# Side-chain swaps in an antibody against a cupin protein

The target is a quercetin dioxygenase-like cupin family protein from the Bacteroidota/Chlorobiota group: MEQIINEIFEKGNQITNGYFTGNAFLNLLQEKDENNDFALGNVTFESGARTNWHTHPRGQVLIITDGTGIYQERGQVAQLIKKGDIINIPEDVEHWHGASAVSGMIHIAITNYKDEENVTWLQAVSEEEYAIANKQIQR

The starting binder is an antibody Fv with heavy and light variable domains: VH: QVQLVQSGAEVKKPGASVKVSCKAFGYTFTDYLIHWVRQAPGQGLEWVGWIFPGTGATRYAQKFQGRVTMTRDTSISTAYMELSRLRSDDTAVYYCARESDDTGSYALGYWGQGTMVTVSS VL: DIQMTQSPSSVSASVGDRVTIACQASQSNPELFNWYQQRPGKAPQLLIYKASILQSGVPSRFSGSGSGTDFTLTINSLQPEDFATYYCQQHYRSRMTFGGGTKLEIK

Structure prediction before any mutation:
């Protein structure tokens, strides 16, 4: 049984925009405004769920708050990410992130804007890519 | 077998626009990036930009920002590159190319035959 | 954007010679470095990807090496069909840059 047990924030609404595989949920904690040139969100991934490949024009910071997940930059070996990890994603680096196959994962995302844009979406992460990544994060 | 077939040669006057097409065969069009690369006569290769047909996302070389638009029509598996406000130094062969099967290489594994665009008065 | 310096711009050589072509990038991006061959009047063809992996169908006389910002293409025992123009290419943060090219001519 693969479950998240320590939520800091409410799960929020299921993401249905077509740029995620599996069940993921967004609780938007802080929208861009005159004082905050970023969006701050809590994202909950059920086991198996993940983003498409994507980039951020002004970067992103992930703060992992529970569970076990995967972060991978294109062309690189996948990294295990877990509670307490901070991932600093530079601008225009192609990457994806999500839950591992055996656990859900929760992270806060701080996503900076370039004008009115904060993300460019690319390919879905295939089942084959996801299986390889799950092997890569194991010992 | 992956194949990219481009539209025919174009002759344009300075200030006009040109739209080159690239029809894809032998793979799922929406799964891979299409790049555009040009080559002026006697010169080297110059990257113009890419489009991801699955979402329509694009990236352009800084030199072409504001003059190039890349689009696609997923119903006919065709990518397009439009270059506006043409000048004589835009005379080149324009290639489309699909990224390699190993996308982590960022290599261009499949190339169209090229489209000659001539800009003259 | 990344700048690529490819050298030499041309080289004359004989069948059977060994030739080395160099590329230097302005930004370090190891293993994301590719090589292309372009014969006259033809589209470019991928030759080597990820610095050292030969594309399917490429003869073993071609090899690539390098790391950081300095990469080389070596052709051992040149054949008549190897007289072409060669381009290096690098990717950095969703953008692509080609070297200026090296024209390999018969001596």
């Amino acid at each position: 049984m693969e479950q998240i047990i320590n939520e800091i924030f409410e799960k929020g609404n299921q993401i249905t925009n077509g740029y995620f595989t599996g069940n993921a949920f967004l609780n938007l904690l802080q929208e861009k405004d005159e004082n905050n040139d970023f969006a701050l969100g809590n994202v909950t991934f059920e086991s198996g769920a993940r983003t498409n490949w994507h980039t951020h024009p002004r970067g992103q910071v992930l703060i992992i708050t529970d569970g076990t997940g995967i972060y991978q930059e294109r062309g690189q070996v996948a990294q295990l990410i877990k509670k307490g990890d901070i991932i600093n994603i530079p601008e225009d680096v192609e990457h994806w992130h999500g839950a591992s196959a055996v656990s859900g994962m929760i992270h806060i995302a701080i996503t900076n804007y370039k004008d009115e844009e904060n993300v460019t979406w690319l390919q879905a992460v295939s089942e084959e890519e996801y299986a390889i990544a799950n092997k890569q994060i194991q010992r | 077998q992956v194949q990219l077939v481009q539209s025919g040669a174009e002759v344009k006057k300075p200030g006009a626009s040109v739209k080159v097409s690239c029809k894809a065969f032998g793979y799922t069009f929406t799964d891979y990036l299409i790049h555009w690369v040009r080559q002026a006569p006697g010169q080297g290769l110059e990257w113009v930009g890419w489009i991801f047909p699955g979402t329509g996302a694009t990236r352009y070389a800084q030199k072409f920002q504001g003059r190039v638009t890349m689009t696609r029509d997923t119903s006919i598996s065709t990518a397009y590159m439009e270059l506006s406000r043409l000048r004589s130094d835009d005379t080149a062969v324009y290639y489309c190319a699909r990224e390699s099967d190993d996308t982590g290489s960022y290599a261009l594994g499949y190339w169209g035959q090229g489209t000659m665009v001539t800009v003259s008065s | 954007d990344i700048q690529m310096t490819q050298s030499p711009s041309s080289v004359s050589a004989s069948v059977g010679d060994r030739v080395t072509i160099a590329c230097q990038a302005s930004q370090s991006n190891p293993e994301l470095f590719n090589w292309y061959q372009q014969r006259p009047g033809k589209a470019p063809q991928l030759l080597i990807y990820k610095a050292s992996i030969l594309q399917s169908g490429v003869p073993s006389r071609f090899s690539g090496s390098g790391s950081g910002t300095d990469f080389t293409l070596t052709i051992n025992s040149l054949q008549p069909e190897d007289f072409a123009t060669y381009y290096c290419q690098q990717h950095y943060r969703s953008r692509m840059t080609f070297g200026g090219g090296t024209k390999l001519e018969i001596k």

Numbering runs sequentially along each chain, and antibody residues are labelled heavy or light. The structures and effects described here come from a structural model and, though plausible, have not been checked by experiment.

The site combines a strand with nearby loops. Heavy Asp31, Trp50, Phe52, Thr55 and Glu99 meet the target strand from Trp121 to Gln123. In the loops, target Arg74 touches heavy Thr103 and Tyr106, while target Asp92 meets heavy Arg59 and light Arg93 and Ser94. Each mutant is compared with the baseline, the best design so far.

## Heavy Y106F and light R95S

Heavy Y106F with light R95S is predicted to diminish binding sharply, leaving no reliable docked structure. Heavy Tyr106 rests against target Arg74, and phenylalanine keeps its ring, while light Arg95 has no lasting contact. The contacts therefore do not explain the loss.

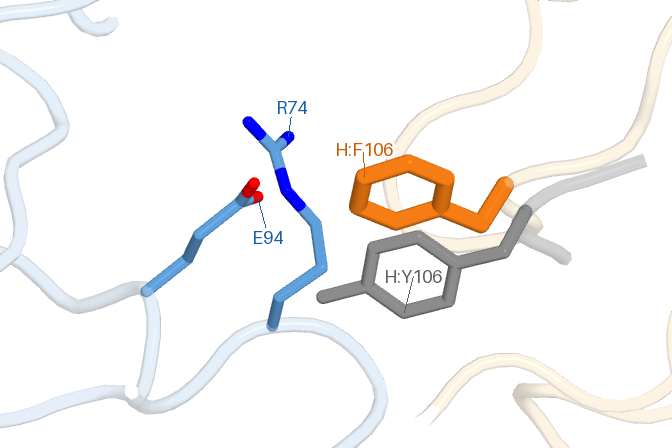
Heavy Y106F, with the old side chain in gray, the new one in orange, and target Arg74 and Glu94 in blue. Only one of the repeated predictions is pictured each time, with dashes for its possible hydrogen bonds; a bond that most other predictions lack is treated as absent in the text.

## Heavy T55W, A57F and G104W

Together, heavy T55W, A57F and G104W are expected to hurt badly. Heavy Thr55 hydrogen-bonds to the backbone of target Trp121, while heavy Ala57 and Gly104 just graze the surface. The mutant cannot be placed confidently, perhaps because aromatic rings crowd these spaces.

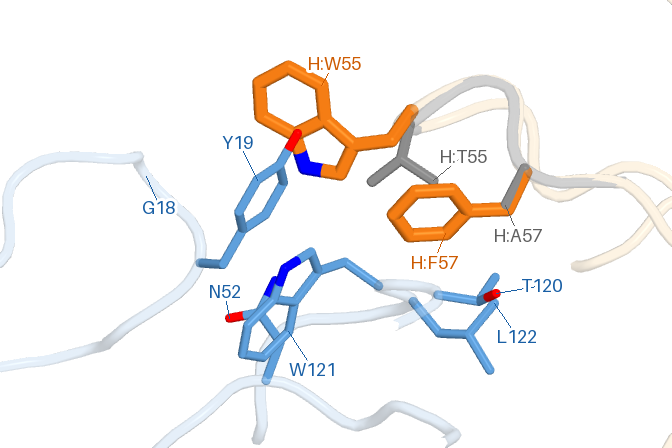
Heavy T55W and A57F, laid onto the baseline pose near target Tyr19, Trp121 and Leu122.

## Heavy W50I and R59H

Predicted binding falls steeply with heavy W50I and R59H, and the docking becomes uncertain. Heavy Trp50 lies against target Leu122, and heavy Arg59 forms a salt bridge with target Asp92. Isoleucine offers less surface and histidine is mostly uncharged, so either swap could be responsible.

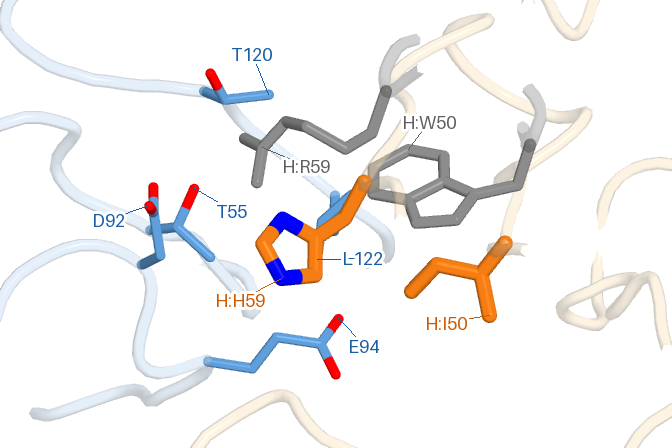
Heavy W50I and R59H with target Asp92 and Leu122.

## Heavy L33D and T103N, light S94D

Combining heavy L33D and T103N with light S94D is expected to hurt greatly. In the baseline, heavy Leu33 skims target Gln123, heavy Thr103 hydrogen-bonds to target Arg74, and light Ser94 bonds to the backbone of target Asp92. No dependable complex emerges, possibly because light Asp94 repels that acidic loop.

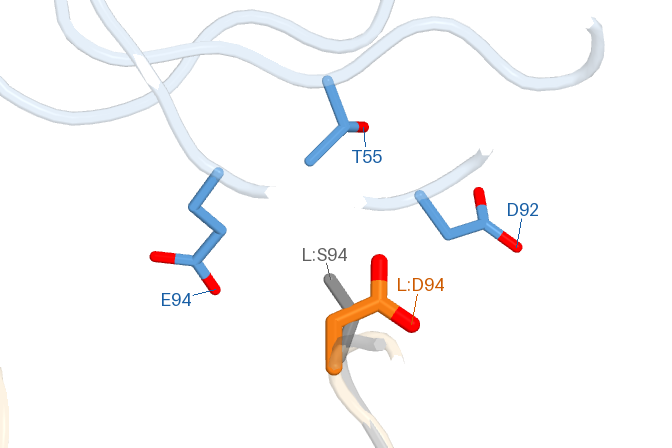
Light S94D, overlaid on the baseline pose beside target Thr55, Asp92 and Glu94.

## Light R93Y and S94L

Light R93Y and S94L are predicted to diminish binding severely. Both original residues touch target Asp92. The mutant has no settled placement, but losing a positive charge and a small hydrogen-bonding side chain plausibly makes a poorer match for this loop.

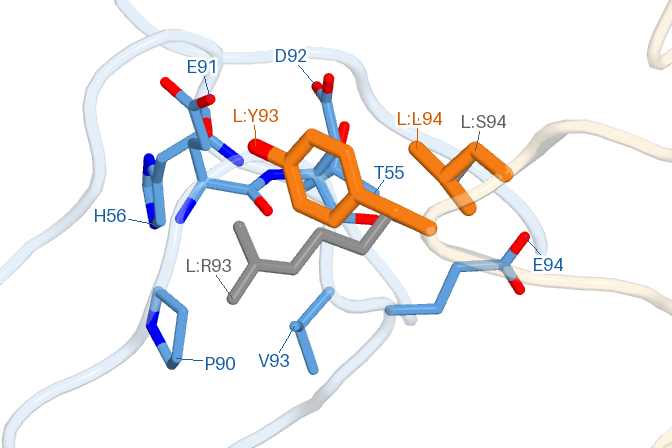
Light R93Y and S94L on the baseline pose, near target Glu91, Asp92 and Val93.

## Heavy T55W and Y106E

The mutant carrying heavy T55W and Y106E is expected to bind far more weakly, and its position on the target is unresolved. Tryptophan may disrupt the hydrogen bond to target Trp121, while glutamate removes the ring that lies against target Arg74.

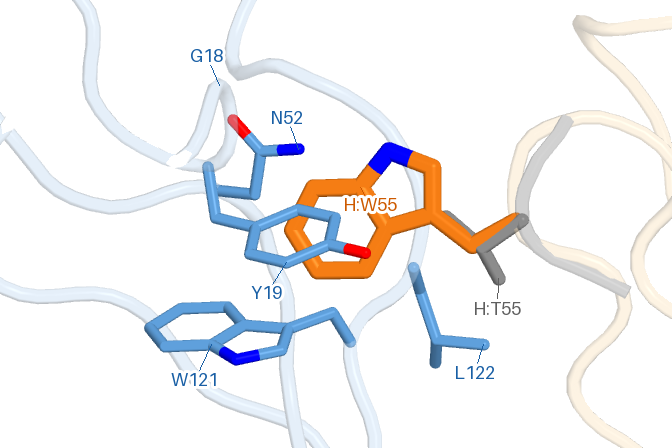
Heavy T55W, superimposed on the baseline pose near target Tyr19 and Trp121.

## Heavy T55N and light L32D

Heavy T55N with light L32D is predicted to boost binding. Heavy Asn55 keeps the bond to the target Trp121 backbone without threonine's packing. Light Asp32 touches target Gly75, where leucine had no steady contact.

Elsewhere, heavy Tyr106 gains a hydrogen bond to target Glu94 and light His91 meets target Arg74, although heavy Asp31 and Thr103 lose hydrogen bonds and heavy Asp102 nears the like-charged target Glu128. Neither swap can be credited alone, and both enter the baseline.

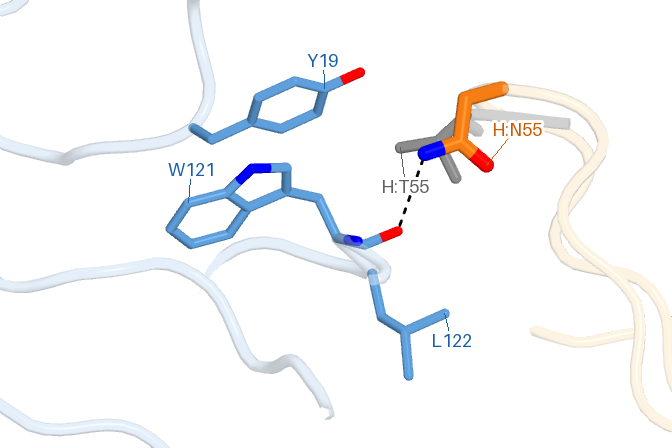
Heavy T55N with target Tyr19, Trp121 and Leu122.

## Heavy G104Q and Y106R, light H91Y

Heavy G104Q and Y106R, joined by light H91Y, are expected to help. Heavy Gln104 hydrogen-bonds to the backbone of target Gly75, using reach that glycine lacks. Heavy Arg106 replaces a hydrogen bond to target Glu94 with a salt bridge, though it sits near the positive target Arg74. Light Tyr91 also bonds to target Glu94, whereas histidine engaged target Arg74.

Heavy Asp31 and Thr103 form hydrogen bonds again, and the richer polar network probably outweighs the repulsion between arginines. All three swaps are carried forward.

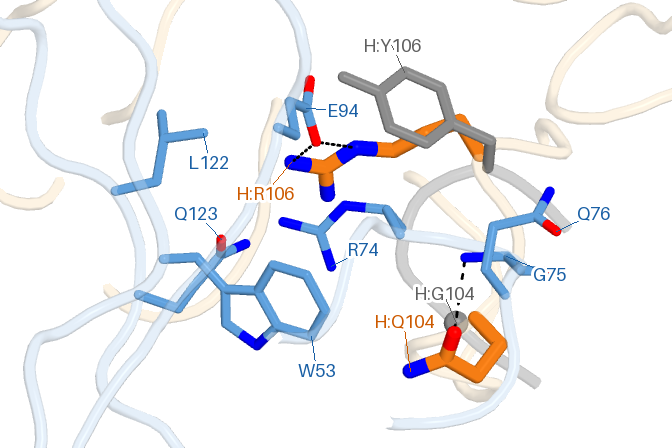
Heavy G104Q and Y106R with target Arg74, Gly75 and Glu94.

## Heavy Y32N and A57H

Heavy Y32N and A57H are predicted to diminish binding. Heavy position 32 only brushes target Gln123 before and after, while heavy His57 sits more firmly against target Thr120 than alanine does. These contacts offer no clear reason for the decline.

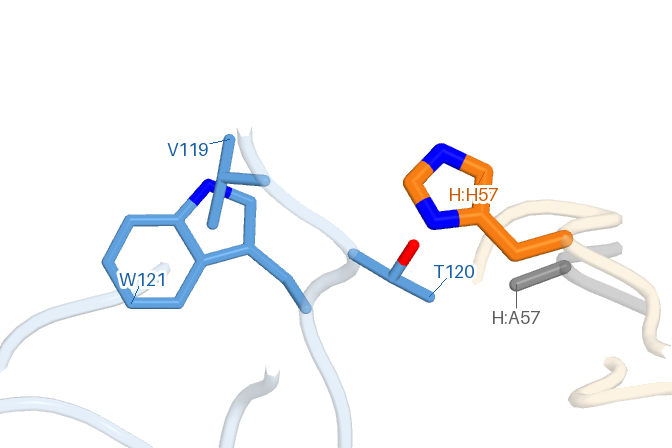
Heavy A57H beside target Val119, Thr120 and Trp121.

## Heavy N55T and R106Y

Restoring two starting residues through heavy N55T and R106Y is expected to hurt considerably. Threonine keeps the backbone bond and adds packing against target Tyr19 and Trp121. However, target Glu94 loses its salt bridge and its bond to light Tyr91, and target Gln123 loses its bonds to heavy Asp31 and Glu99. The packing apparently cannot compensate.

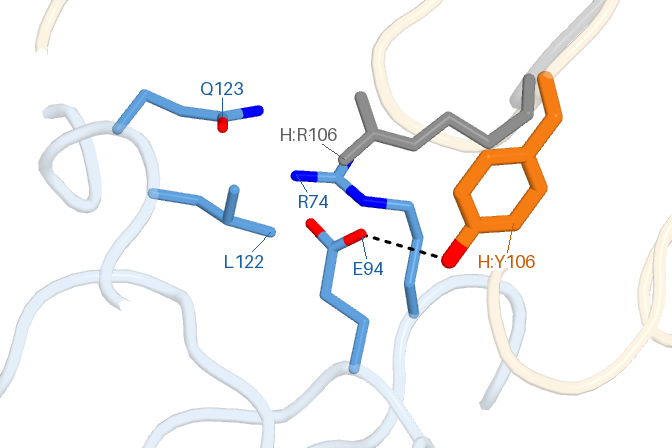
Heavy R106Y with target Arg74 and Glu94.

## Heavy E99D and light E31D

With heavy E99D and light E31D, predicted binding is essentially unchanged, and the baseline stays. The shorter heavy Asp99 no longer hydrogen-bonds to target Gln123, which suggests that this bond is dispensable. Light position 31 remains at the fringe of the site.

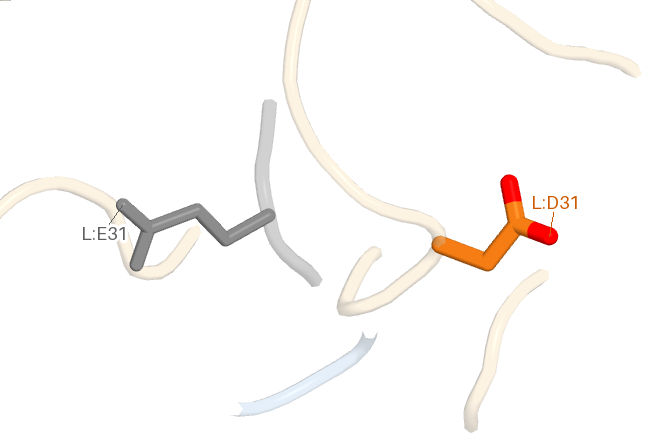
Light E31D, with the old binder laid onto the new pose and no target residue close enough to draw.

## Heavy D31E and T103Y

A boost in binding is predicted for heavy D31E with T103Y. Both positions keep their backbone hydrogen bonds, to target Gln123 and Arg74 respectively. Heavy Tyr103 gives up threonine's bond to target Glu129 but still lies against it and now reaches target Trp53. Heavy Gln104 also gains a bond to the target Gln76 backbone. The aromatic contact may contribute, though it is not tested alone. Both swaps join the baseline.

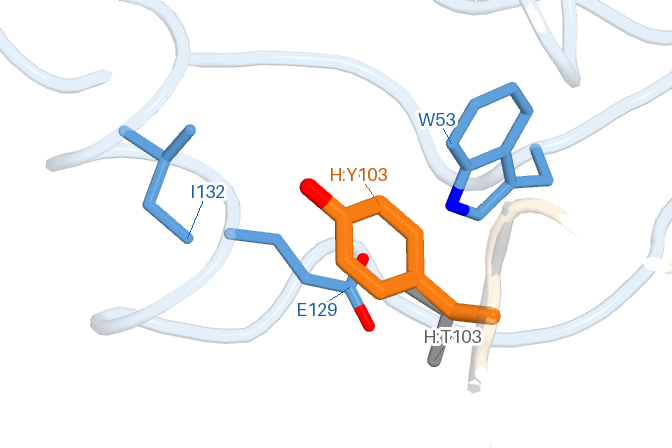
Heavy T103Y with target Trp53, Glu129 and Ile132.

## Heavy F52I, N55I and A57T

Heavy F52I, N55I and A57T are expected to hurt severely. Heavy Ile52 misses target Gln123, and heavy Ile55 has no polar side chain for the target Trp121 backbone. Heavy Thr57 takes over that bond, but the antibody shifts and loses its salt bridge to target Asp92.

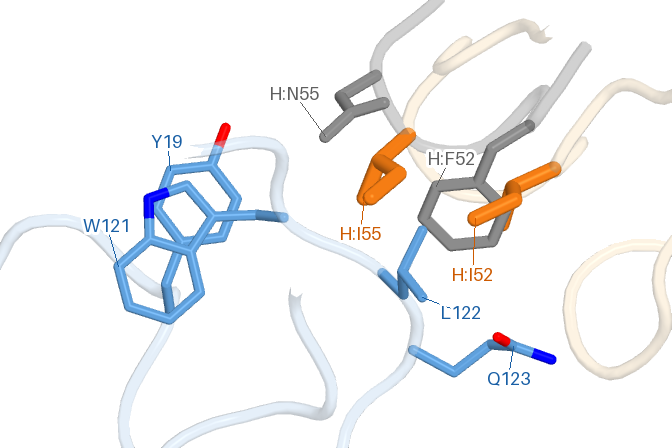
Heavy F52I and N55I with target Trp121, Leu122 and Gln123.

## Heavy R59K and E99K

Introducing lysines through heavy R59K and E99K is predicted to diminish binding drastically, with no trustworthy docking. Heavy Lys59 keeps the charge but lacks arginine's forked tip for pairing with target Asp92. Heavy Lys99 reverses a charge beside target Gln123. Either change might unsettle the interface.

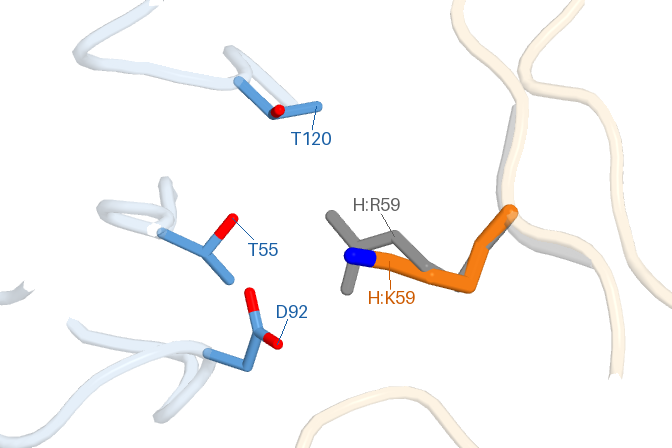
Heavy R59K, laid onto the baseline pose near target Thr55, Asp92 and Thr120.

## Heavy Y103N and R106H

The pair heavy Y103N and R106H is expected to hurt. Heavy Asn103 hydrogen-bonds to target Glu129 but gives up target Trp53, and heavy His106 hardly reaches target Arg74 or Glu94. Losing the aromatic contact, the salt bridge and neighbouring hydrogen bonds probably costs more than the new bond returns.

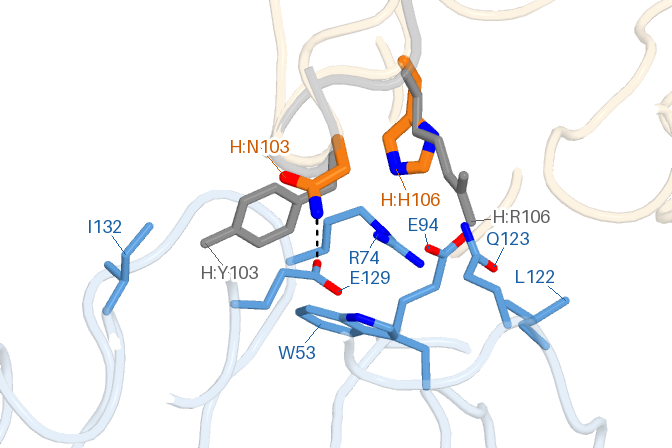
Heavy Y103N and R106H with target Trp53, Arg74, Glu94 and Glu129.

## Heavy A57Y and Q104L, light S94R

Heavy A57Y and Q104L with light S94R are predicted to diminish binding greatly, and no convincing complex forms. Leucine cannot reproduce glutamine's bonds to the backbone of target Gly75 and Gln76. The other swaps may add too much bulk near target Thr120 and Asp92.

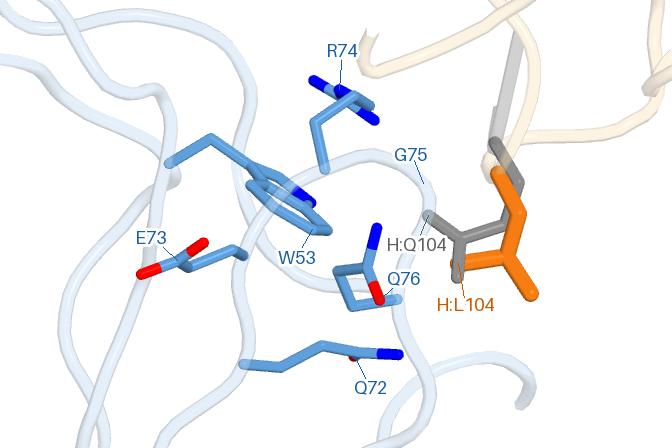
Heavy Q104L with target Arg74, Gly75 and Gln76.

## Heavy N55T and Q104D

Heavy N55T plus Q104D is expected to hurt badly. Threonine still bonds to the target Trp121 backbone, but heavy Asp104 loses the bonds to target Gly75 and Gln76, and heavy Arg106 stops packing against target Arg74. Aspartate is shorter than glutamine and lacks its hydrogen-bond donor, which may explain part of the loss.

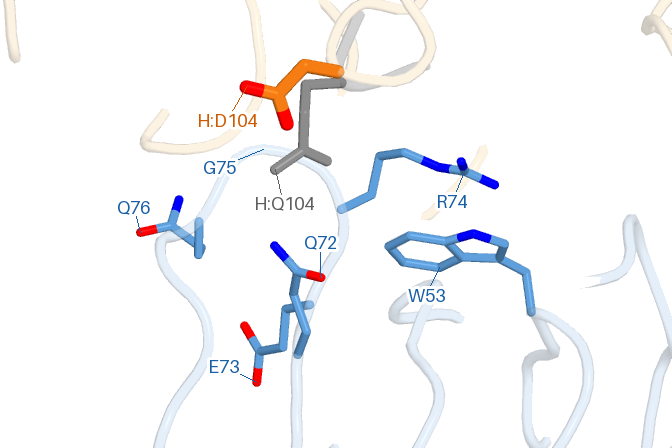
Heavy Q104D with target Glu73, Gly75 and Gln76.

## The best design and what the target favors

The best design carries heavy D31E, T55N, T103Y, G104Q and Y106R with light L32D and H91Y, and is predicted to bind far better than the start: VH: QVQLVQSGAEVKKPGASVKVSCKAFGYTFTEYLIHWVRQAPGQGLEWVGWIFPGNGATRYAQKFQGRVTMTRDTSISTAYMELSRLRSDDTAVYYCARESDDYQSRALGYWGQGTMVTVSS VL: DIQMTQSPSSVSASVGDRVTIACQASQSNPEDFNWYQQRPGKAPQLLIYKASILQSGVPSRFSGSGSGTDFTLTINSLQPEDFATYYCQQYYRSRMTFGGGTKLEIK

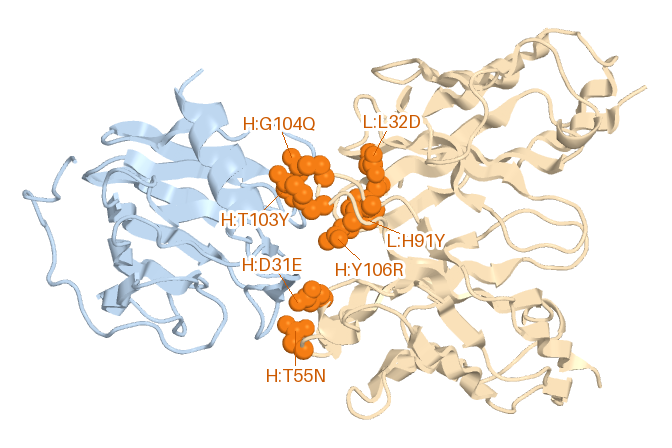
The whole final complex, with the target pale blue, the binder pale orange and the side chains that differ from the start as orange spheres.

Along the target strand, the predictions favor aromatic heavy Trp50 and Phe52 over target Leu122, and a small polar heavy Asn55 at the target Trp121 backbone. At the acidic loop, they favor heavy Arg59 and light Arg93 and Ser94 around target Asp92, with heavy Arg106 and light Tyr91 facing target Glu94. They also favor an aromatic heavy Tyr103 against target Trp53 and a long neutral amide, heavy Gln104, at the backbone of target Gly75 and Gln76.

Because the swaps come in groups, cautions about single positions remain inferences. The predictions argue against bulky residues at heavy 55 and 57 or light 94, an acid beside target Asp92, and any swap that gives up the arginine salt bridges or the backbone bonds of heavy Gln104.